User: A phenylalanine on a helix stands out among the loops of this site on a CoA-binding protein from a Spirochaetota bacterium.

Target sequence: MENLIRDYLIGKTFAVVGASRNPSKFGYQVFRNLLMRGKTVYPINPNIDEIDGIKVYKSIIEIPEVPFGAHFIVPPTVTEKVLEDVIKKGINYVWMQPGSESKRAIELCKNNGINVIYNRCILQIPV

Starting minibinder, 72 residues: GLFFKGKDVKLSKEQTEEEILELIKENVEGFDELDEDIQEEVASDMKEIAEWGYTDAEKAFKFVLTLYEKNR

Here is the predicted structure of the unmutated complex.
Amino acid sequence: MENLIRDYLIGKTFAVVGASRNPSKFGYQVFRNLLMRGKTVYPINPNIDEIDGIKVYKSIIEIPEVPFGAHFIVPPTVTEKVLEDVIKKGINYVWMQPGSESKRAIELCKNNGINVIYNRCILQIPV
Amino acid sequence: GLFFKGKDVKLSKEQTEEEILELIKENVEGFDELDEDIQEEVASDMKEIAEWGYTDAEKAFKFVLTLYEKNR
């Protein structure tokens, strides 16, 4: 897991599924965390147009490139559904924040050759 | 701990945050004893989940509790 976390954090471009514009929410904190690490971030939320001047996409499919990784802060069955888009898009790294994972979501990643991080919180890793 | 007691209780995109707050109060014994700010934060989180089209209120409530327990 530690080698996989290092490889993820070397990546430069990320979708954040469950990004929020409300600073008190973990979806905002994860979005800001990746920005503070110097990453290009594509926030994904079907009901928001922008966060802090950054365009929000309604789905991973709409991103105009293939991000290196996808970060998840949503309920597990939403994770499972959006993973269909991750696979279609060709994203090879996924991080599921604590609470966003399920056994099915993890197995879906592994069965499709996607490197998956789970049961670890990015907010607890120094920037 | 807080326990969501209603079966098949649904969230929808059309519900206001206030309607979701009342839904939680009706289904979670002891919830209205929490600080009002905490009650509002939880309802706000569940509103965001409903906006994703997620409809299972009990599982949404459990997810919100997990966020606060494990992502601090």

How do they meet?

Model: That phenylalanine, target F26, touches binder L67, Y68 and N71. The binder's second helix makes polar contacts around target K25, while its third lies against target I73 to P75, P98 and G99. All structures and binding outcomes here come from a model, not from measurement.

User: What does N71S do?

Model: It is computed to be strongly unfavorable. Binder N71, in the terminal loop, touches target F26, P98 and C121 and hydrogen bonds to Q97 and the P98 backbone. Serine may be too short to span these partners, and the variant has no reliable placement.

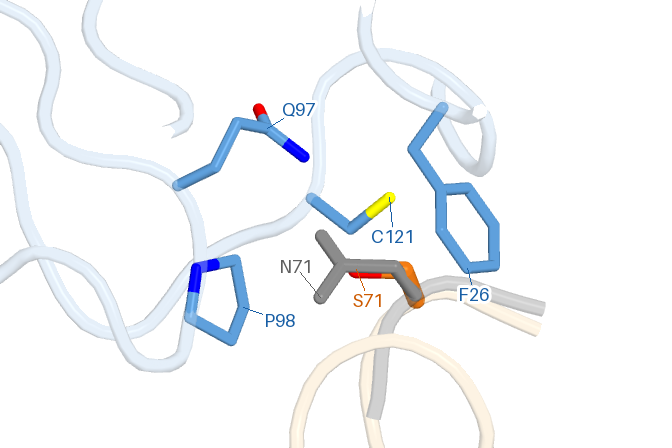
N71S is shown with the old side chain gray, the new one orange, and target F26, Q97, P98 and C121 blue. Each close-up shows one of several predicted models, with close polar atoms joined by dashes; only those that persist from model to model count as bonds in the text.

User: And L67E, in the third helix?

Model: The variant is far less likely to bind, by the model. Leucine rests against target F26 and I73, whereas glutamate yields no dependable complex. Burying a charge against these nonpolar groups is probably costly.

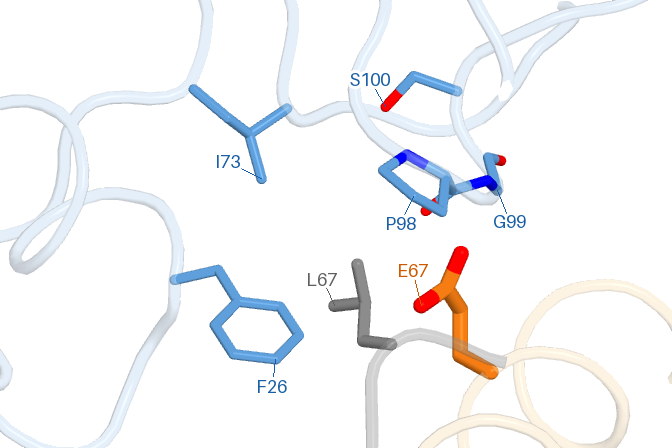
L67E appears with target F26, I73 and P98.

User: What about I24L, in the first helix?

Model: The predicted effect is positive, and this variant becomes the baseline, the design that further replacements build on. Neither side chain touches the target consistently, so contacts do not explain the gain.

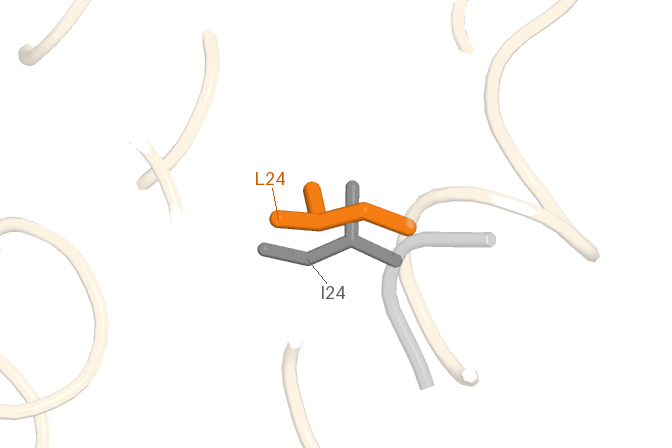
I24L is shown with no target residue near enough to draw.

User: How does R72H fare?

Model: It is computed to be unfavorable. Either terminal residue touches target F26 and hydrogen bonds through its backbone to Q124. Elsewhere, binder E41 gains polar contacts with target S24 and K25, while binder L67 loses target I73, leaving the cause unclear.

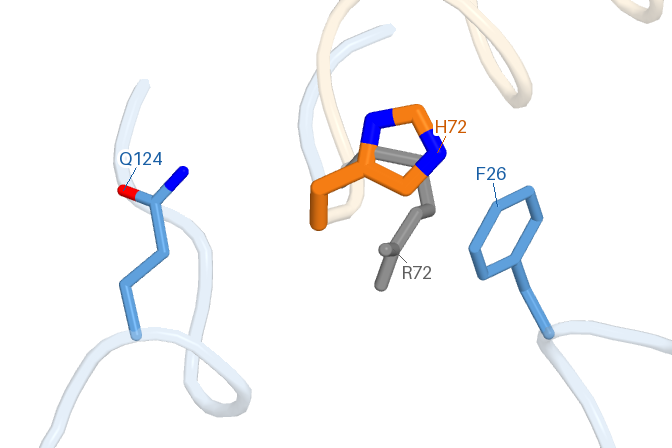
R72H sits beside target F26 and Q124.

User: What happens with N71E?

Model: The predicted effect is strongly negative, with no trustworthy bound arrangement. Glutamate is longer, charged and lacks the amide hydrogens of asparagine, so it presumably cannot donate a hydrogen bond to the target's P98 backbone.

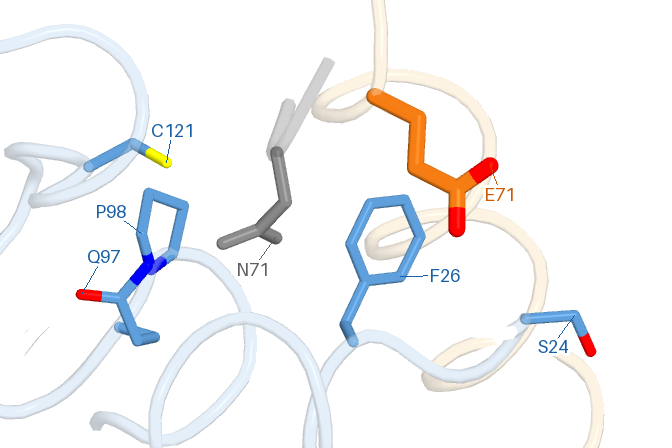
N71E is overlaid on the earlier design's pose, near target F26, Q97 and P98.

User: And F63M/K70F together?

Model: By the model, this pair is much less likely to bind. In the baseline's third helix, F63 lies against target V74, P75 and G99, and K70 against target P98. The variant cannot be placed reliably, and neither replacement can be blamed separately.

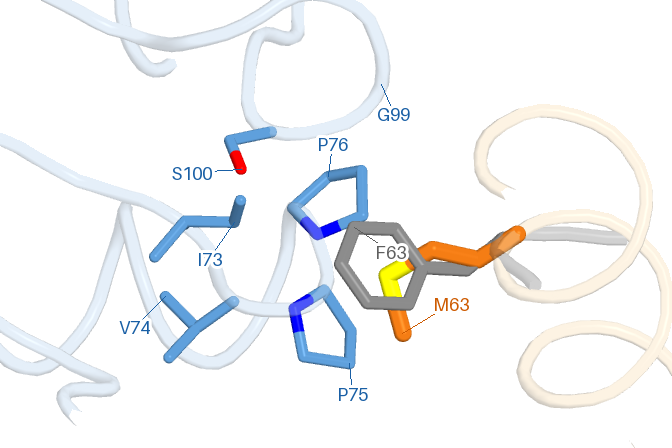
F63M is overlaid on the earlier design's pose, near target V74, P75 and G99.

User: What about E40K/F63Y?

Model: This is computed to be favorable, and both replacements enter the baseline. Binder Y63 keeps the ring's contacts and adds hydrogen bonds to the target backbone at I73 and V74. Position 40, in the second helix, has no lasting contact either way, though neighboring E41 gains a hydrogen bond to target S24 and a salt bridge to K25. The hydroxyl is a plausible contributor, but this pair does not isolate it.

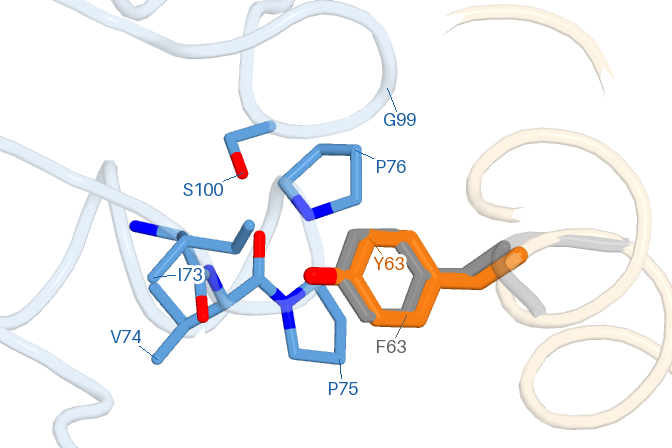
F63Y is drawn with target I73, V74, P75 and G99.

User: What does W52Y do?

Model: Its predicted effect is negative. From the second helix, tryptophan reaches target V17, G18, I44, N45, P46, V74 and V78. Tyrosine hydrogen bonds to the G18 backbone but retains packing only with P46, V74 and V78. The smaller ring apparently fills this pocket less well.

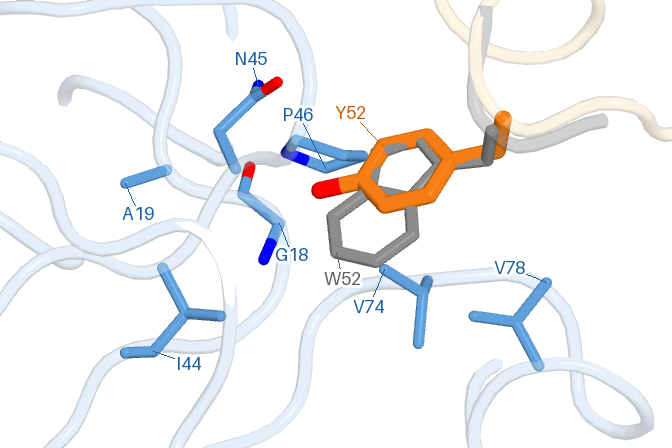
W52Y is shown among target G18, P46, V74 and V78.

User: And I49A, on the same helix?

Model: The variant is more likely to bind, by the model, and becomes the baseline. Isoleucine presses against target P75, which alanine only grazes. Binder Y54 gains target P76 and T77, and binder E48 gains target K25, although the Y63 hydrogen bonds and the E41 backbone bond to K25 disappear. A smaller side chain may let the surrounding surfaces settle together.

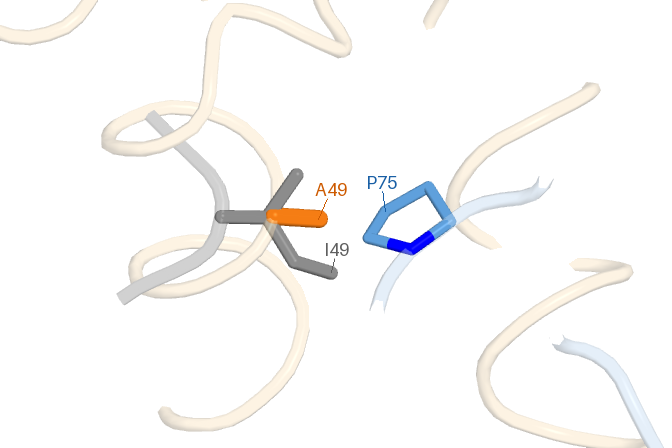
I49A appears next to target P75.

User: How does Y63I fare?

Model: It is computed to be highly unfavorable. Tyrosine covers target V74, P75 and G99, while isoleucine gives no convincing docked structure. A short, branched side chain probably cannot replace a flat ring here.

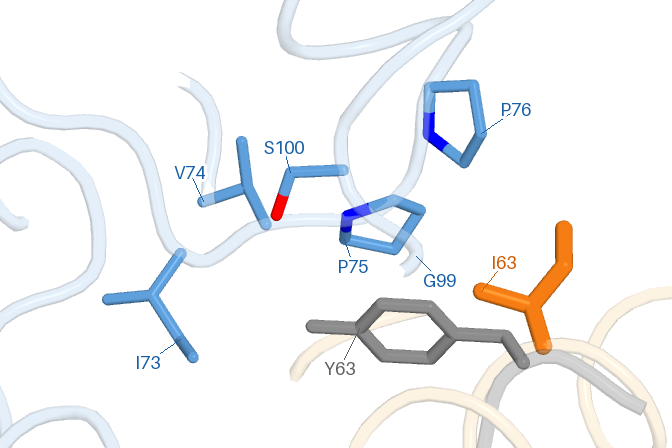
Y63I is drawn with target V74, P75 and G99.

User: What about Y63F?

Model: The predicted effect is strongly negative. The ring keeps the same partners, while binder L67 gains target I73 and binder Y54 loses target P76. This isolates the hydroxyl as valuable in this baseline, but its hydrogen bonds are already absent there, so the contacts do not explain so large a drop.

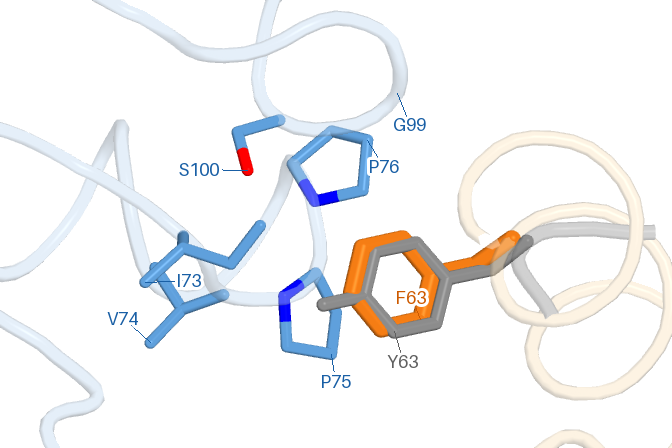
Y63F is shown near target I73, V74, P75 and G99.

User: And S44D, in the second helix?

Model: Binding is much less likely, by the model. Serine's hydrogen bond to target K25 gives way to packing and a salt bridge. However, binder E48, Y54 and Y68 lose their packing against target K25, P76 and F26, respectively. Another carboxylate near binder D45 and E48 may overcrowd an already acidic patch.

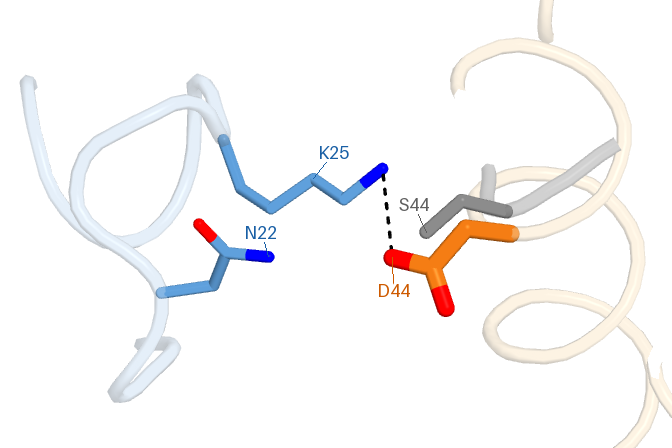
S44D appears with target N22 and K25.

User: What does R72H do on the current baseline?

Model: Here it is computed to be strongly unfavorable. Histidine again preserves the contacts with target F26 and Q124, but binder Y68 loses F26. Arginine's reach or charge may help position the binder's end, though the contacts do not establish that.

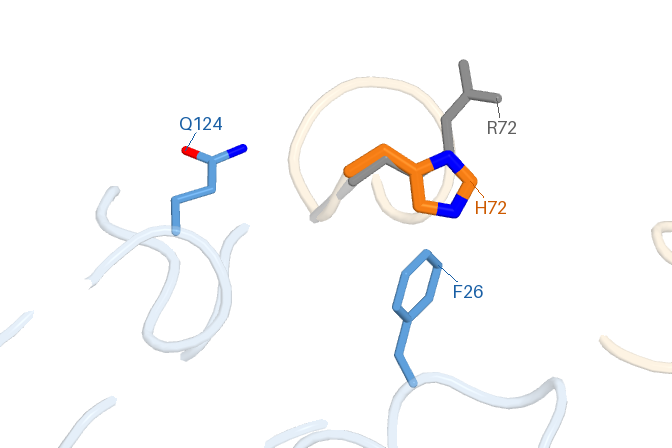
R72H is drawn alongside target F26 and Q124.

User: How about E51K/R72V?

Model: The predicted effect is large and negative, and the binder's placement becomes uncertain. In the baseline, E51 on the second helix only brushes target N47, while R72 engages target F26 and Q124. Losing arginine is a reasonable suspect given R72H, but the charge reversal could also matter.

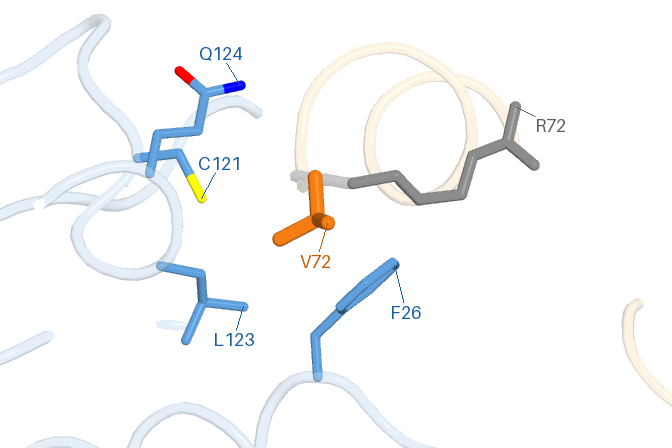
R72V is shown with target F26, L123 and Q124.

User: And E51Q/L67E?

Model: This variant is far less likely to bind, by the model, and lacks a credible bound structure. It puts a charge where binder L67 meets target F26. That echoes L67E alone, although the share due to E51Q is unknown.

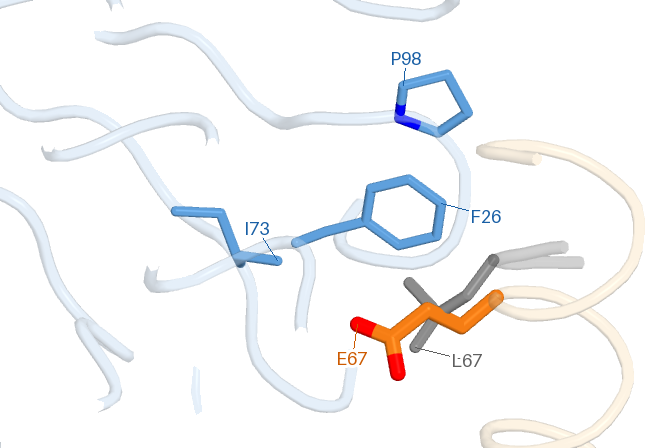
L67E appears near target F26, I73 and P98.

User: What happens with K70H/N71H?

Model: The pair is computed to be very unfavorable. Binder H70 keeps target P98 and gains a backbone hydrogen bond to target Q124, while binder R72 loses its own. H71 retains asparagine's contacts except the bond to the P98 backbone. Binder E48 and Y54 also lose packing against target K25 and P76. The missing P98 bond may matter, but the replacements are not separated.

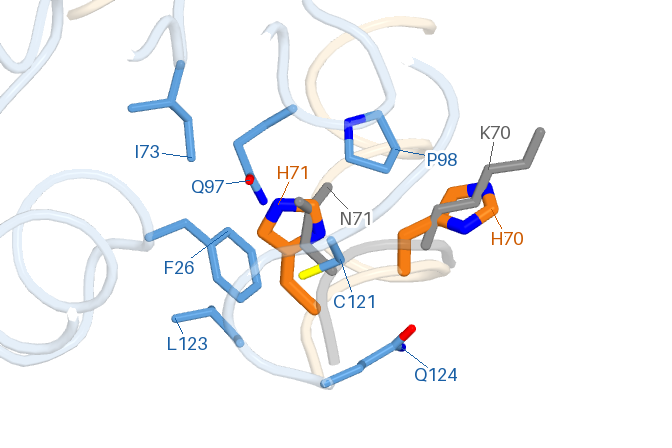
K70H/N71H is drawn with target F26, Q97, P98 and Q124.

User: What about D45E?

Model: The predicted effect is roughly neutral, so the baseline keeps D45. On the second helix, glutamate still touches target K25 but trades the salt bridge for a hydrogen bond to the F26 backbone. Binder E48 switches from packing against K25 to a salt bridge, which may compensate.

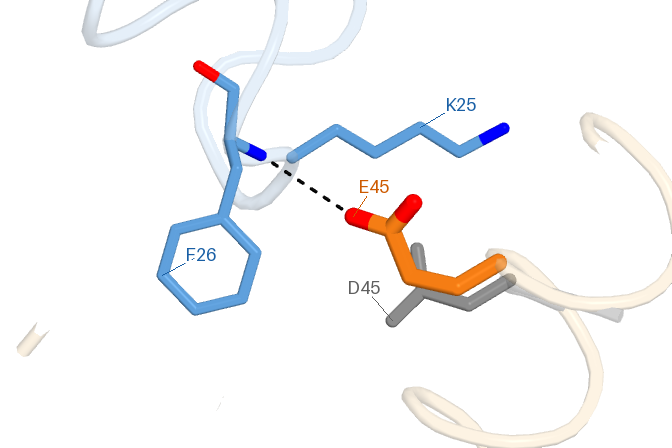
D45E sits beside target K25 and F26.

User: And N71W?

Model: By the model, binding is far less likely, with no well-defined complex. Tryptophan is probably too bulky for asparagine's niche among target F26, P98 and C121, and unable to reproduce its hydrogen bonds.

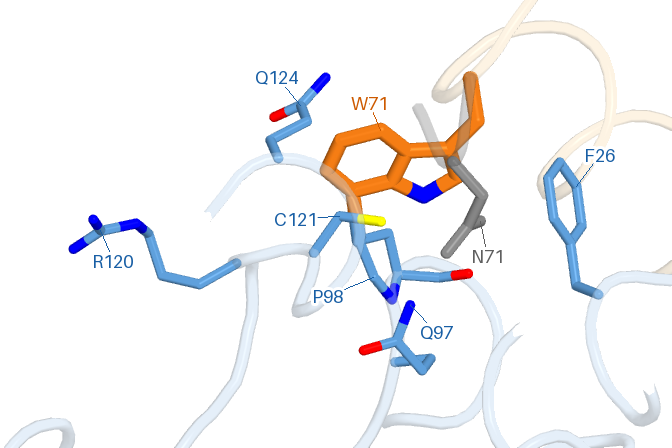
N71W is shown among target F26, Q97, P98 and C121.

User: Which design comes out best overall?

Model: The one carrying I24L/E40K/I49A/F63Y. It has a confidently predicted interface and is much more likely to bind than the start, by the model.

Its sequence: GLFFKGKDVKLSKEQTEEEILELLKENVEGFDELDEDIQKEVASDMKEAAEWGYTDAEKAFKYVLTLYEKNR

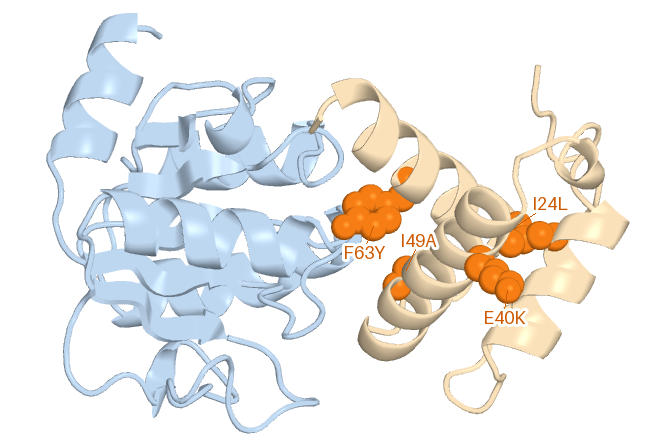
The whole complex shows the target pale blue, the binder pale orange, and side chains differing from the start as orange spheres.

User: What does this target want from a binder?

Model: The predictions favor a large aromatic at binder 52, filling the pocket around target P46 and V74, and tyrosine at 63 against target V74, P75 and G99. They prefer small alanine at 49, with binder loop residue Y54 covering target P75 to T77. Around target F26, the favored design keeps nonpolar L67, aromatic Y68 and R72, plus N71, whose compact amide bonds to target Q97 and P98. Near target K25, it keeps serine at 44, either acid at 45, and E48.

The predictions argue against an acid at binder 44 or 67, a smaller ring at 52, and exchanging Y63, N71 or R72. A new hydrogen bond or salt bridge does not ensure a predicted gain when surrounding packing is lost.